Q: The target is glutaredoxin from Bacillota: MNPAEIIIIADGEATACCTEAPDLHTQIRYLAQGLSLAYGDQLTVEFLDLRQAPDHPLVRQVQAEGRRLPLLIFNREVKFEGGIPLLALKTMLERAGIFPRNGGESR

The starting binder is this nanobody, with each chain numbered sequentially: QVQLQESGGGLVQAGGSLRLSCTTSGLTSSIYYLSWFRQAPGEEREFVGAISRGGGGTDYADSVKGRFTISRDNAKNTFYLQMNSLKTEDTAVYYCAATLGYGFPRESSVDYWGQGTQVTVSS

Here is the predicted structure of the unmutated complex.
């Protein structure tokens, strides 16, 4: 079984324009860690901080395309940009058959 | 539908330099980034470096930073691995690789591999 891939790209110094959340970088890092914890080996989750890896090939590619950060890539495709809505993310994963590791659901 | 062909491998003395080439053909507009990997005998294949399609973004393994440079020539559909200050531990088969779409630069994200070219660094 091949795990689904999530890549989150964010600007570690950006503040979300519509929220006064402290340290957007920390919140997105915790999201990435939480996804890994909740979904386990069903997902591989990578986080790229624009400020720490400005020359990374994926960072340069999304900047050249004018993508808005934060950005979430699911299975090679941009699914969210300019924000990562948690309910929409959970729904997307459920439609892909990916559920939290509480187990119990059998077919 | 992407073909990759490496060239430029060979025997070189330690401290020397060598430039590998990878020519791309087929549906190359689908390529998001190009990578080099290497595999020494008995070892797992390891990431060497990658370059974005536009050429502005690169990443390198720590073991080669400062010694290896990836570049590209859009007119020739070719990208290069310039290897300087070569060491005997750089001896390996070197592979070019293409990733279609937004995959993280690692072996599992590679969609197409070249056949590999042998680089041997002797003292």
């Amino acid at each position: 079984m091949n795990p689904a891939e999530i890549i989150i790209i964010a600007d570690g110094e950006a503040t979300a324009c519509c929220t006064e959340a402290p340290d957007l970088h920390t919140q997105i890092r915790y999201l990435a860690q939480g996804l890994s914890l909740a979904y386990g080996d069903q997902l591989t989750v990578e986080f790229l901080d624009l400020r720490q890896a400005p020359d990374h090939p994926l960072v340069r590619q999304v900047q050249a395309e004018g993508r808005r950060l934060p950005l979430l890539i699911f299975n090679r495709e941009v699914k969210f940009e300019g924000g990562i809505p948690l309910l929409a993310l959970k729904t997307m994963l459920e439609r892909a058959g990916i559920f939290p590791r509480n187990g119990g659901e059998s077919r | 539908q992407v073909q990759l062909q490496e060239s430029g491998g060979g025997l070189v003395q330690a401290g020397g330099s060598l430039r590998l080439s990878c020519t791309t053909s087929g549906l190359t507009s689908s390529i998001y980034y190009l990578s080099w990997f290497r595999q020494a005998p008995g070892e797992e294949r390891e990431f060497v470096g990658a370059i974005s399609r536009g050429g502005g973004g690169t990443d390198y393994a720590d073991s080669v930073k400062g010694r290896f440079t990836i570049s590209r020539d859009n007119a020739k559909n070719t990208f290069y691995l310039q290897m300087n200050s070569l060491k005997t531990e750089d001896t390996a088969v070197y592979y070019c690789a293409a990733t279609l779409g937004y995959g993280f630069p690692r072996e599992s994200s590679v969609d197409y591999w070249g056949q590999g070219t042998q680089v041997t660094v002797s003292s």

All structures and outcomes here are computed predictions, not measurements.

Binder Tyr33 packs against target Leu58, while binder Gly103 grazes target Glu5, Ile7, Leu58 and Arg76. Does Y33W/G103T strengthen binding?

A: No, predicted binding gets weaker, and the variant has no reliable placement. Either larger residue might crowd the area around target Leu58.

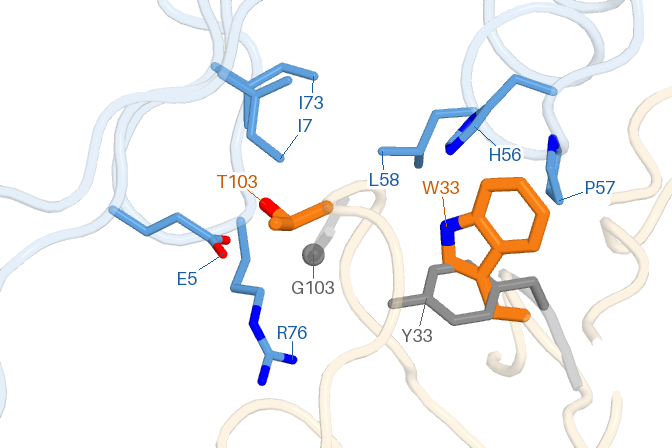
Y33W/G103T is overlaid on the parent's pose near target Leu58 and Arg76, with old side chains gray, new ones orange and target residues blue. Here and below, any dashes link polar atoms that lie close in one sampled model; the text goes by what most predictions agree on, which may be fewer bonds.

Q: Binder Tyr32, in CDR1, only brushes target Gln61 and Glu65. Will Y32R let the binder engage more strongly?

A: No, about as strongly in the model, so the parent stays. Arg32 lies against target Gln61 and forms a salt bridge with Glu65, but repulsion from nearby target Arg67 may cancel the benefit.

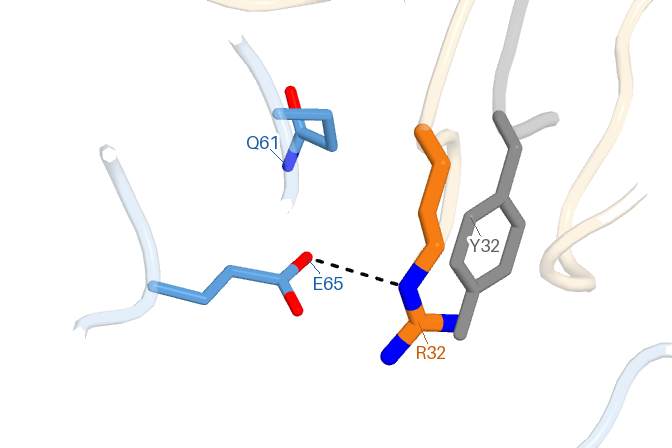
Y32R is shown beside target Gln61 and Glu65.

Q: Binder Thr58 shares a backbone hydrogen bond with target Asp55, and binder Arg106 forms salt bridges with target Glu5 and Glu46. What is your best estimate for T58I/R106H?

A: It weakens binding, by this estimate, leaving the pose uncertain. Histidine, shorter and mostly neutral, probably cannot bridge both glutamates, though Ile58 may also contribute.

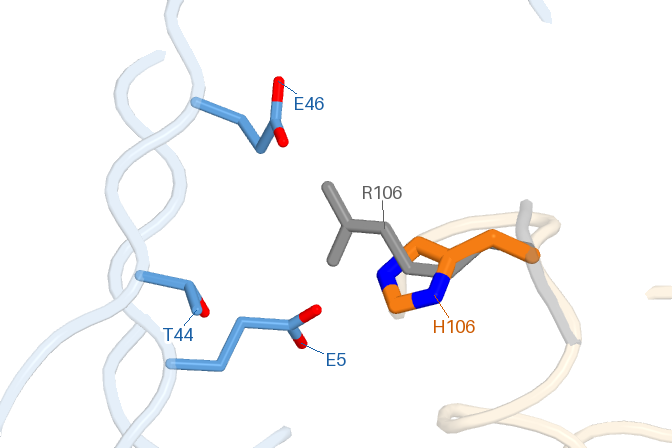
R106H is overlaid on the parent's pose near target Glu5 and Glu46.

Q: Binder Gly57, in CDR2, skims target Asp55, His56, Pro57 and Arg60. Could G57L cost the binder some grip?

A: Yes, the predicted grip loosens, and no dependable arrangement emerges. There may be too little room for leucine against this target loop.

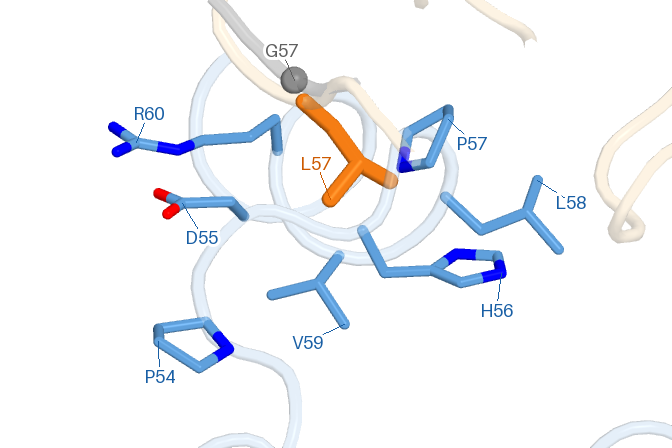
G57L is overlaid on the parent's pose beside target Asp55, His56 and Pro57.

Q: Binder Tyr102, in CDR3, nestles among target Leu58, Val62, Ile73, Arg76 and Val78, hydrogen-bonding to Glu65 and the Arg76 backbone. Should we expect Y102L to improve the binder?

A: No, expect a decline. The new contacts are uncertain, but leucine probably cannot fill this largely hydrophobic pocket as a long, flat ring does.

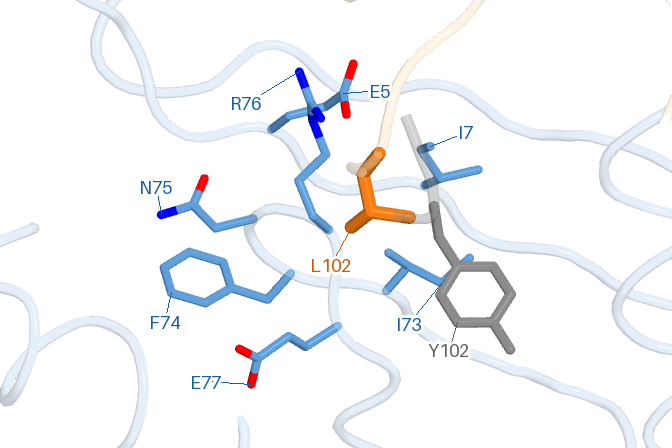
Y102L is overlaid on the parent's pose near target Ile73 and Arg76.

Q: Does G56L/Y102Q strengthen binding? It replaces that same tyrosine and binder Gly56, which just reaches target Arg60.

A: No, computed binding gets weaker, with no trustworthy pose. Polar glutamine plausibly suits the pocket poorly, although its effect cannot be separated from that of Leu56.

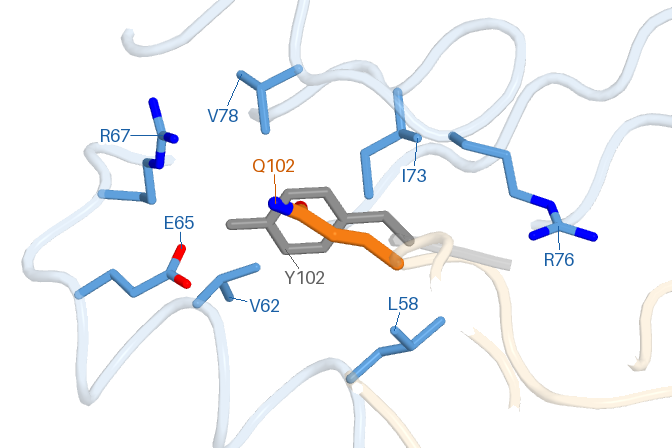
Y102Q is overlaid on the parent's pose among target Leu58, Val62 and Val78.

Q: Binder Ser109 has a backbone hydrogen bond to target Arg76, which binder Gly103 lightly touches. Will G103L/S109W make the binder engage more strongly?

A: No, less strongly, the prediction says, and it cannot place the binder with confidence. Either bulky replacement might stop CDR3 from settling against the target.

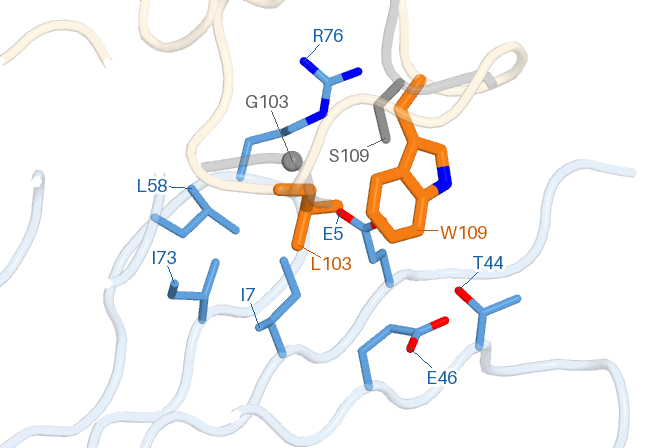
G103L/S109W is overlaid on the parent's pose near target Glu5, Ile7 and Arg76.

Q: Binder Ala50 makes marginal contact with target Pro57. Would you estimate that A50Y strengthens, weakens or preserves binding?

A: Weakens, by this estimate. The pose is unresolved, but a ring replacing a methyl group could push target Pro57 away from CDR2.

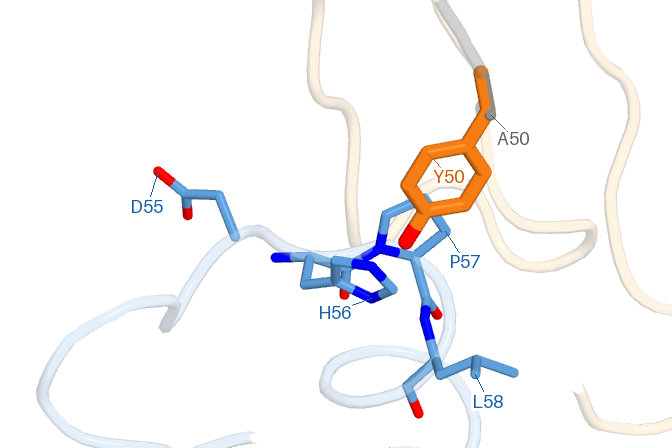
A50Y is overlaid on the parent's pose beside target His56 and Pro57.

Q: G57P/Y102S changes the binder's glycine beside target Asp55 and its pocket-filling tyrosine. Could that cost some grip?

A: Yes, the modelled grip loosens, without a clear binding geometry. Serine would leave much of the pocket empty, and proline may distort CDR2; either could be responsible.

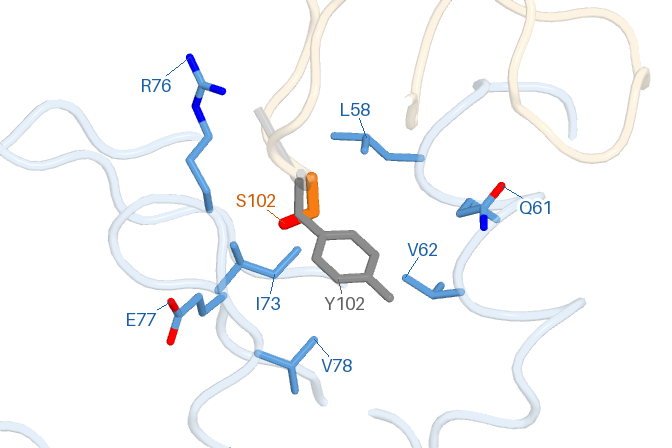
Y102S is overlaid on the parent's pose among target Leu58, Val62 and Ile73.

Q: Binder Arg53 and Gly54, in CDR2, hardly touch target Gln61. If we introduce R53W/G54K, should we expect improvement?

A: Yes, a large improvement is expected, and this variant becomes the parent. Lys54 makes a backbone hydrogen bond to target Gln61 and rests against Ala64, plausibly securing CDR2 along the helix. Trp53 still only grazes target Gln61, so the contacts leave its contribution unclear.

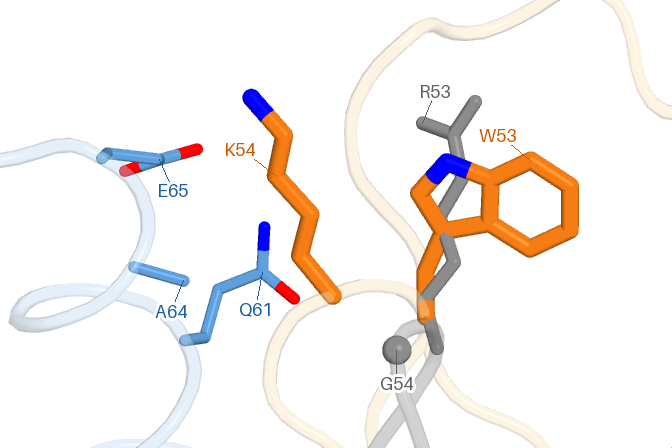
R53W/G54K is shown with target Gln61, Ala64 and Glu65.

Q: On this new parent, does S109T strengthen binding? Binder Ser109 still has its backbone hydrogen bond to target Arg76.

A: No, predicted binding gets weaker. Thr109 keeps that bond, so the contacts do not explain the decline.

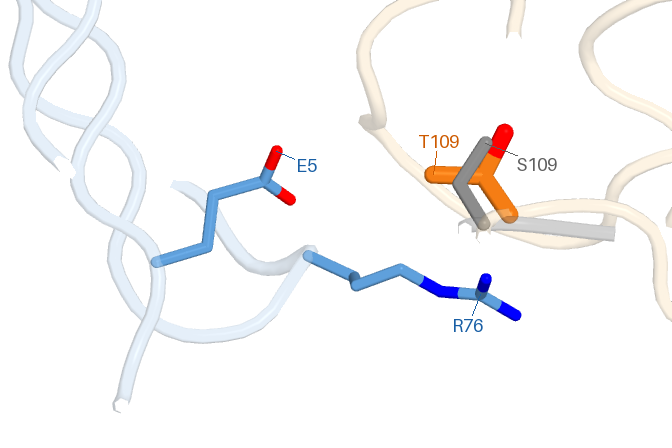
S109T is shown near target Glu5 and Arg76.

Q: Binder Gly101 makes only glancing contact with target Arg76. Will G101H let the binder engage more strongly?

A: No, less strongly in the model. His101 packs against target Arg76 and hydrogen-bonds to it, and binder Tyr33 gains contact with target Pro57. However, binder Leu100, Tyr102 and Ser109 lose their backbone hydrogen bonds to that arginine. The added side chain seems to disrupt a network worth more than its own contacts.

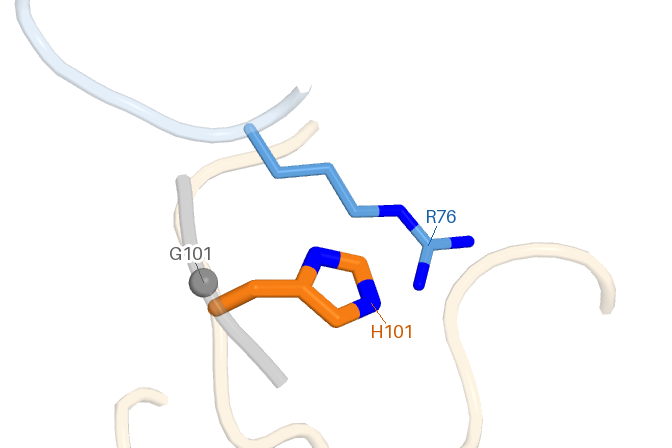
G101H is shown beside target Arg76.

Q: G101A/Y102E alters that glycine and binder Tyr102, which now hydrogen-bonds to both target Glu65 and Arg67 from its pocket. What is your estimate?

A: It greatly weakens predicted binding, and no reliable pose remains. Burying a negative charge near target Glu65 is probably costly, and alanine may also disturb the loop.

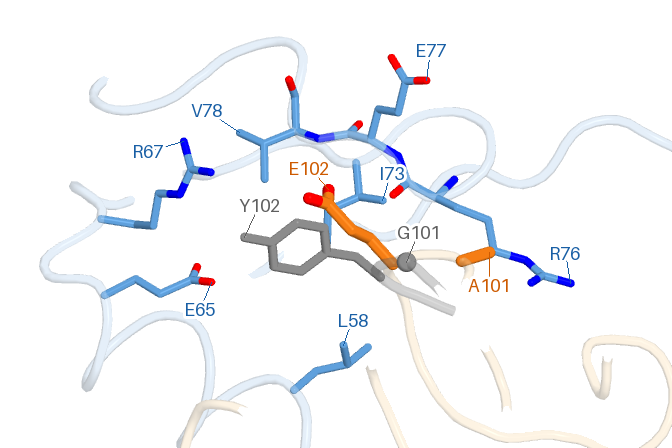
G101A/Y102E is overlaid on the parent's pose near target Glu65, Arg67 and Arg76.

Q: Binder Gly55 sits just within reach of target Arg60 and Ala64. Could G55F cost some grip?

A: Yes, the computed grip loosens. Phe55 lies against target Gln61 and Ala64 and makes a backbone hydrogen bond to Arg60, but binder Lys54 loses its bond to target Gln61. Accommodating the ring may shift CDR2 unfavorably.

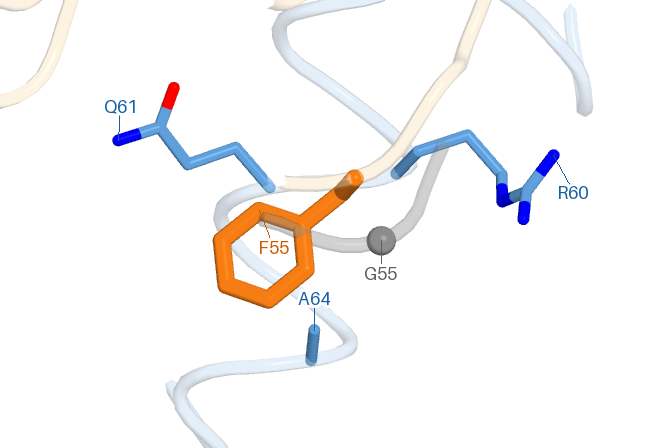
G55F is shown with target Arg60, Gln61 and Ala64.

Q: Binder Leu100 has a backbone hydrogen bond to target Arg76, which binder Gly101 brushes. Should we expect L100G/G101L to help?

A: No, expect a steep decline, with the binder's position uncertain. Moving the bulk one residue along could reshape the backbone around target Arg76.

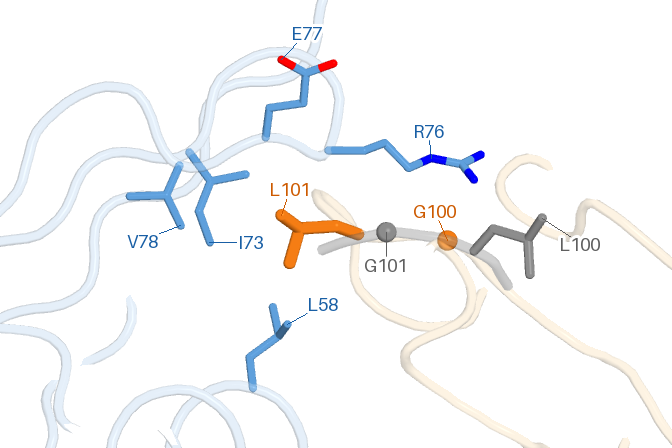
L100G/G101L is overlaid on the parent's pose near target Arg76 and Val78.

Q: Binder Lys54 rests on target Ala64 and has a backbone hydrogen bond to Gln61. Does K54A strengthen binding?

A: No, modelled binding gets weaker. Ala54 keeps the hydrogen bond but loses the packing, suggesting that lysine's long side chain contributes in its own right.

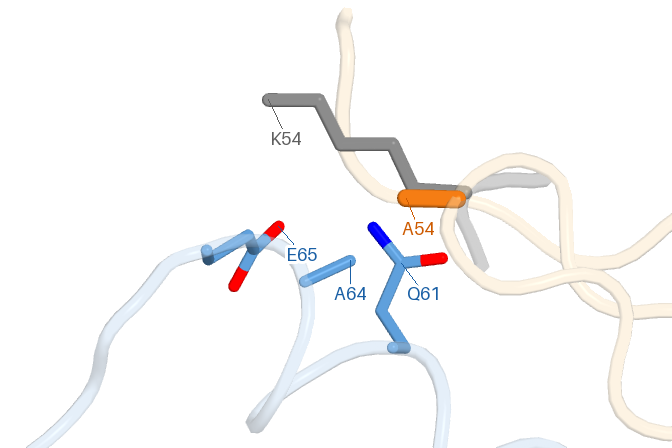
K54A is shown beside target Gln61 and Ala64.

Q: Binder Phe104 lies against target Ile7, Glu46 and Leu48, while binder Gly55 skims target Arg60 and Ala64. Will G55D/F104L let the binder engage more strongly?

A: No, far less strongly by prediction, and without a dependable pose. Leucine may cover the target's strands less well than the ring does, or aspartate may strain the glycine-rich CDR2; the two effects cannot be separated.

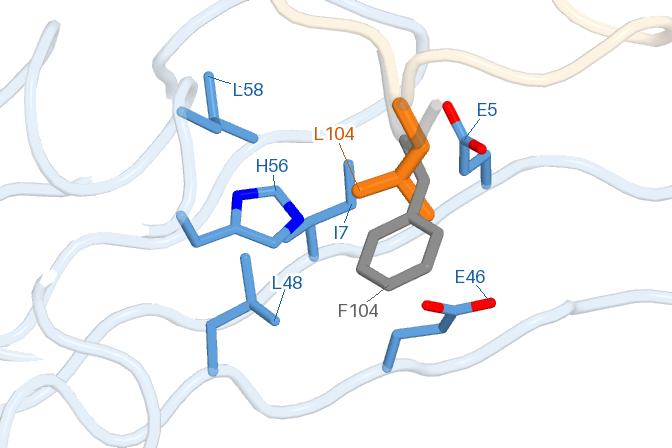
F104L is shown with target Ile7, Glu46 and Leu48.

Q: In the present parent, binder Tyr32 only grazes target Gln61. Would you estimate that Y32R strengthens, weakens or preserves binding here?

A: Strengthens, by this estimate, and the variant becomes the parent. Arg32 packs against target Gln61 and forms a salt bridge with Glu65, while binder Ser52 also gains contact with target Gln61. This time Arg32 makes no close approach to target Arg67, which may explain why the same substitution now helps.

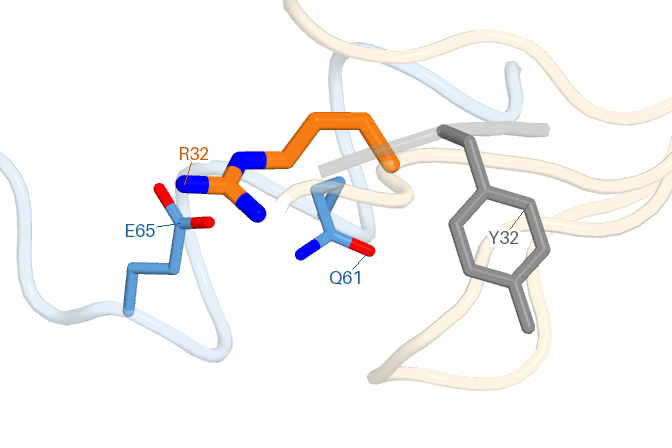
Y32R is shown with target Gln61 and Glu65.

Q: Binder Tyr102 fills its pocket and hydrogen-bonds to target Glu65 and Arg67. Binder Phe104 covers target Ile7, Glu46 and Leu48, with a backbone hydrogen bond to Glu5. Could Y102F/F104M cost some grip?

A: No, the predicted grip stays about as before, so the parent is kept. Phe102 retains the packing and the backbone bond to target Arg76 but loses the bonds to Glu65 and Arg67, suggesting that the ring matters more than the hydroxyl. Met104 covers the same patch and reaches target His56, though its bond to Glu5 disappears. Elsewhere, binder Leu100 loses its bond to target Arg76, and binder Arg32 settles against target Glu65 but nears Arg67, so gains and losses may balance.

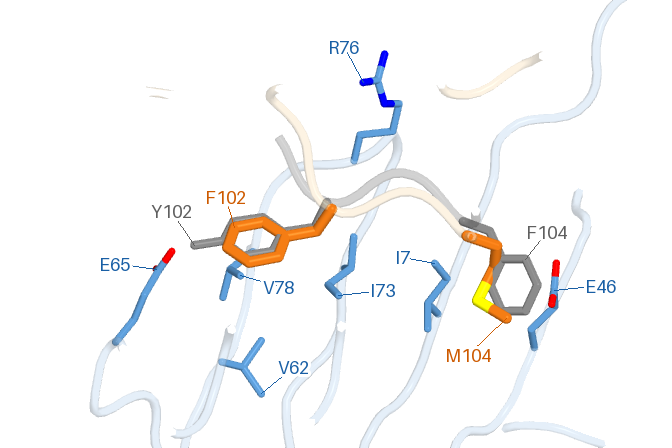
Y102F/F104M is shown with target Ile7, Glu46, Val62, Ile73 and Val78.

Q: Which design is best overall?

A: The one carrying Y32R/R53W/G54K, predicted to bind far better than the starting nanobody, with moderate confidence in its modelled interface: QVQLQESGGGLVQAGGSLRLSCTTSGLTSSIRYLSWFRQAPGEEREFVGAISWKGGGTDYADSVKGRFTISRDNAKNTFYLQMNSLKTEDTAVYYCAATLGYGFPRESSVDYWGQGTQVTVSS

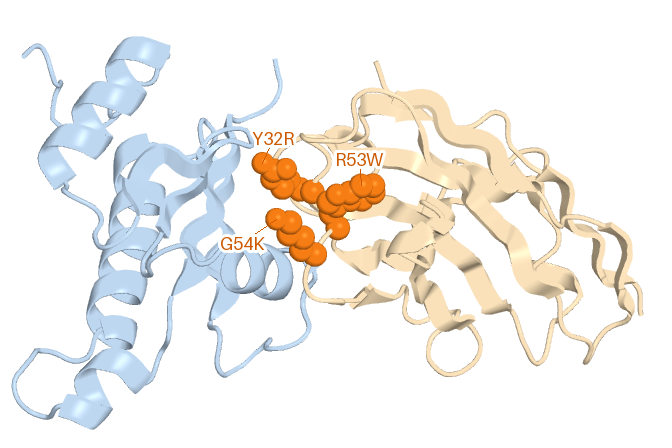
The whole complex is shown with the target pale blue, the binder pale orange and the Y32R/R53W/G54K side chains as orange spheres.

Q: What does this target want from a binder?

A: The predictions favor an aromatic ring at binder position 102, among target Leu58, Val62, Ile73 and Val78, and a sizeable hydrophobic side chain at binder position 104, over target Ile7 and Leu48. Complementary charges surround that core: binder Arg106 meets target Glu5 and Glu46, binder Asp111 meets target Arg76, and binder Arg32 meets target Glu65, apparently helping when it stays clear of target Arg67. In CDR2, they favor Trp53 together with a long lysine at position 54, beside the target helix.

They disfavor losing the ring at binder position 102, adding bulk at positions 50, 55, 57 and 101, and even swapping Ser109 for threonine. Small residues there seem to let the binder's loops lie close to the target, and new side-chain contacts appear a poor trade for backbone hydrogen bonds to target Gln61 and Arg76.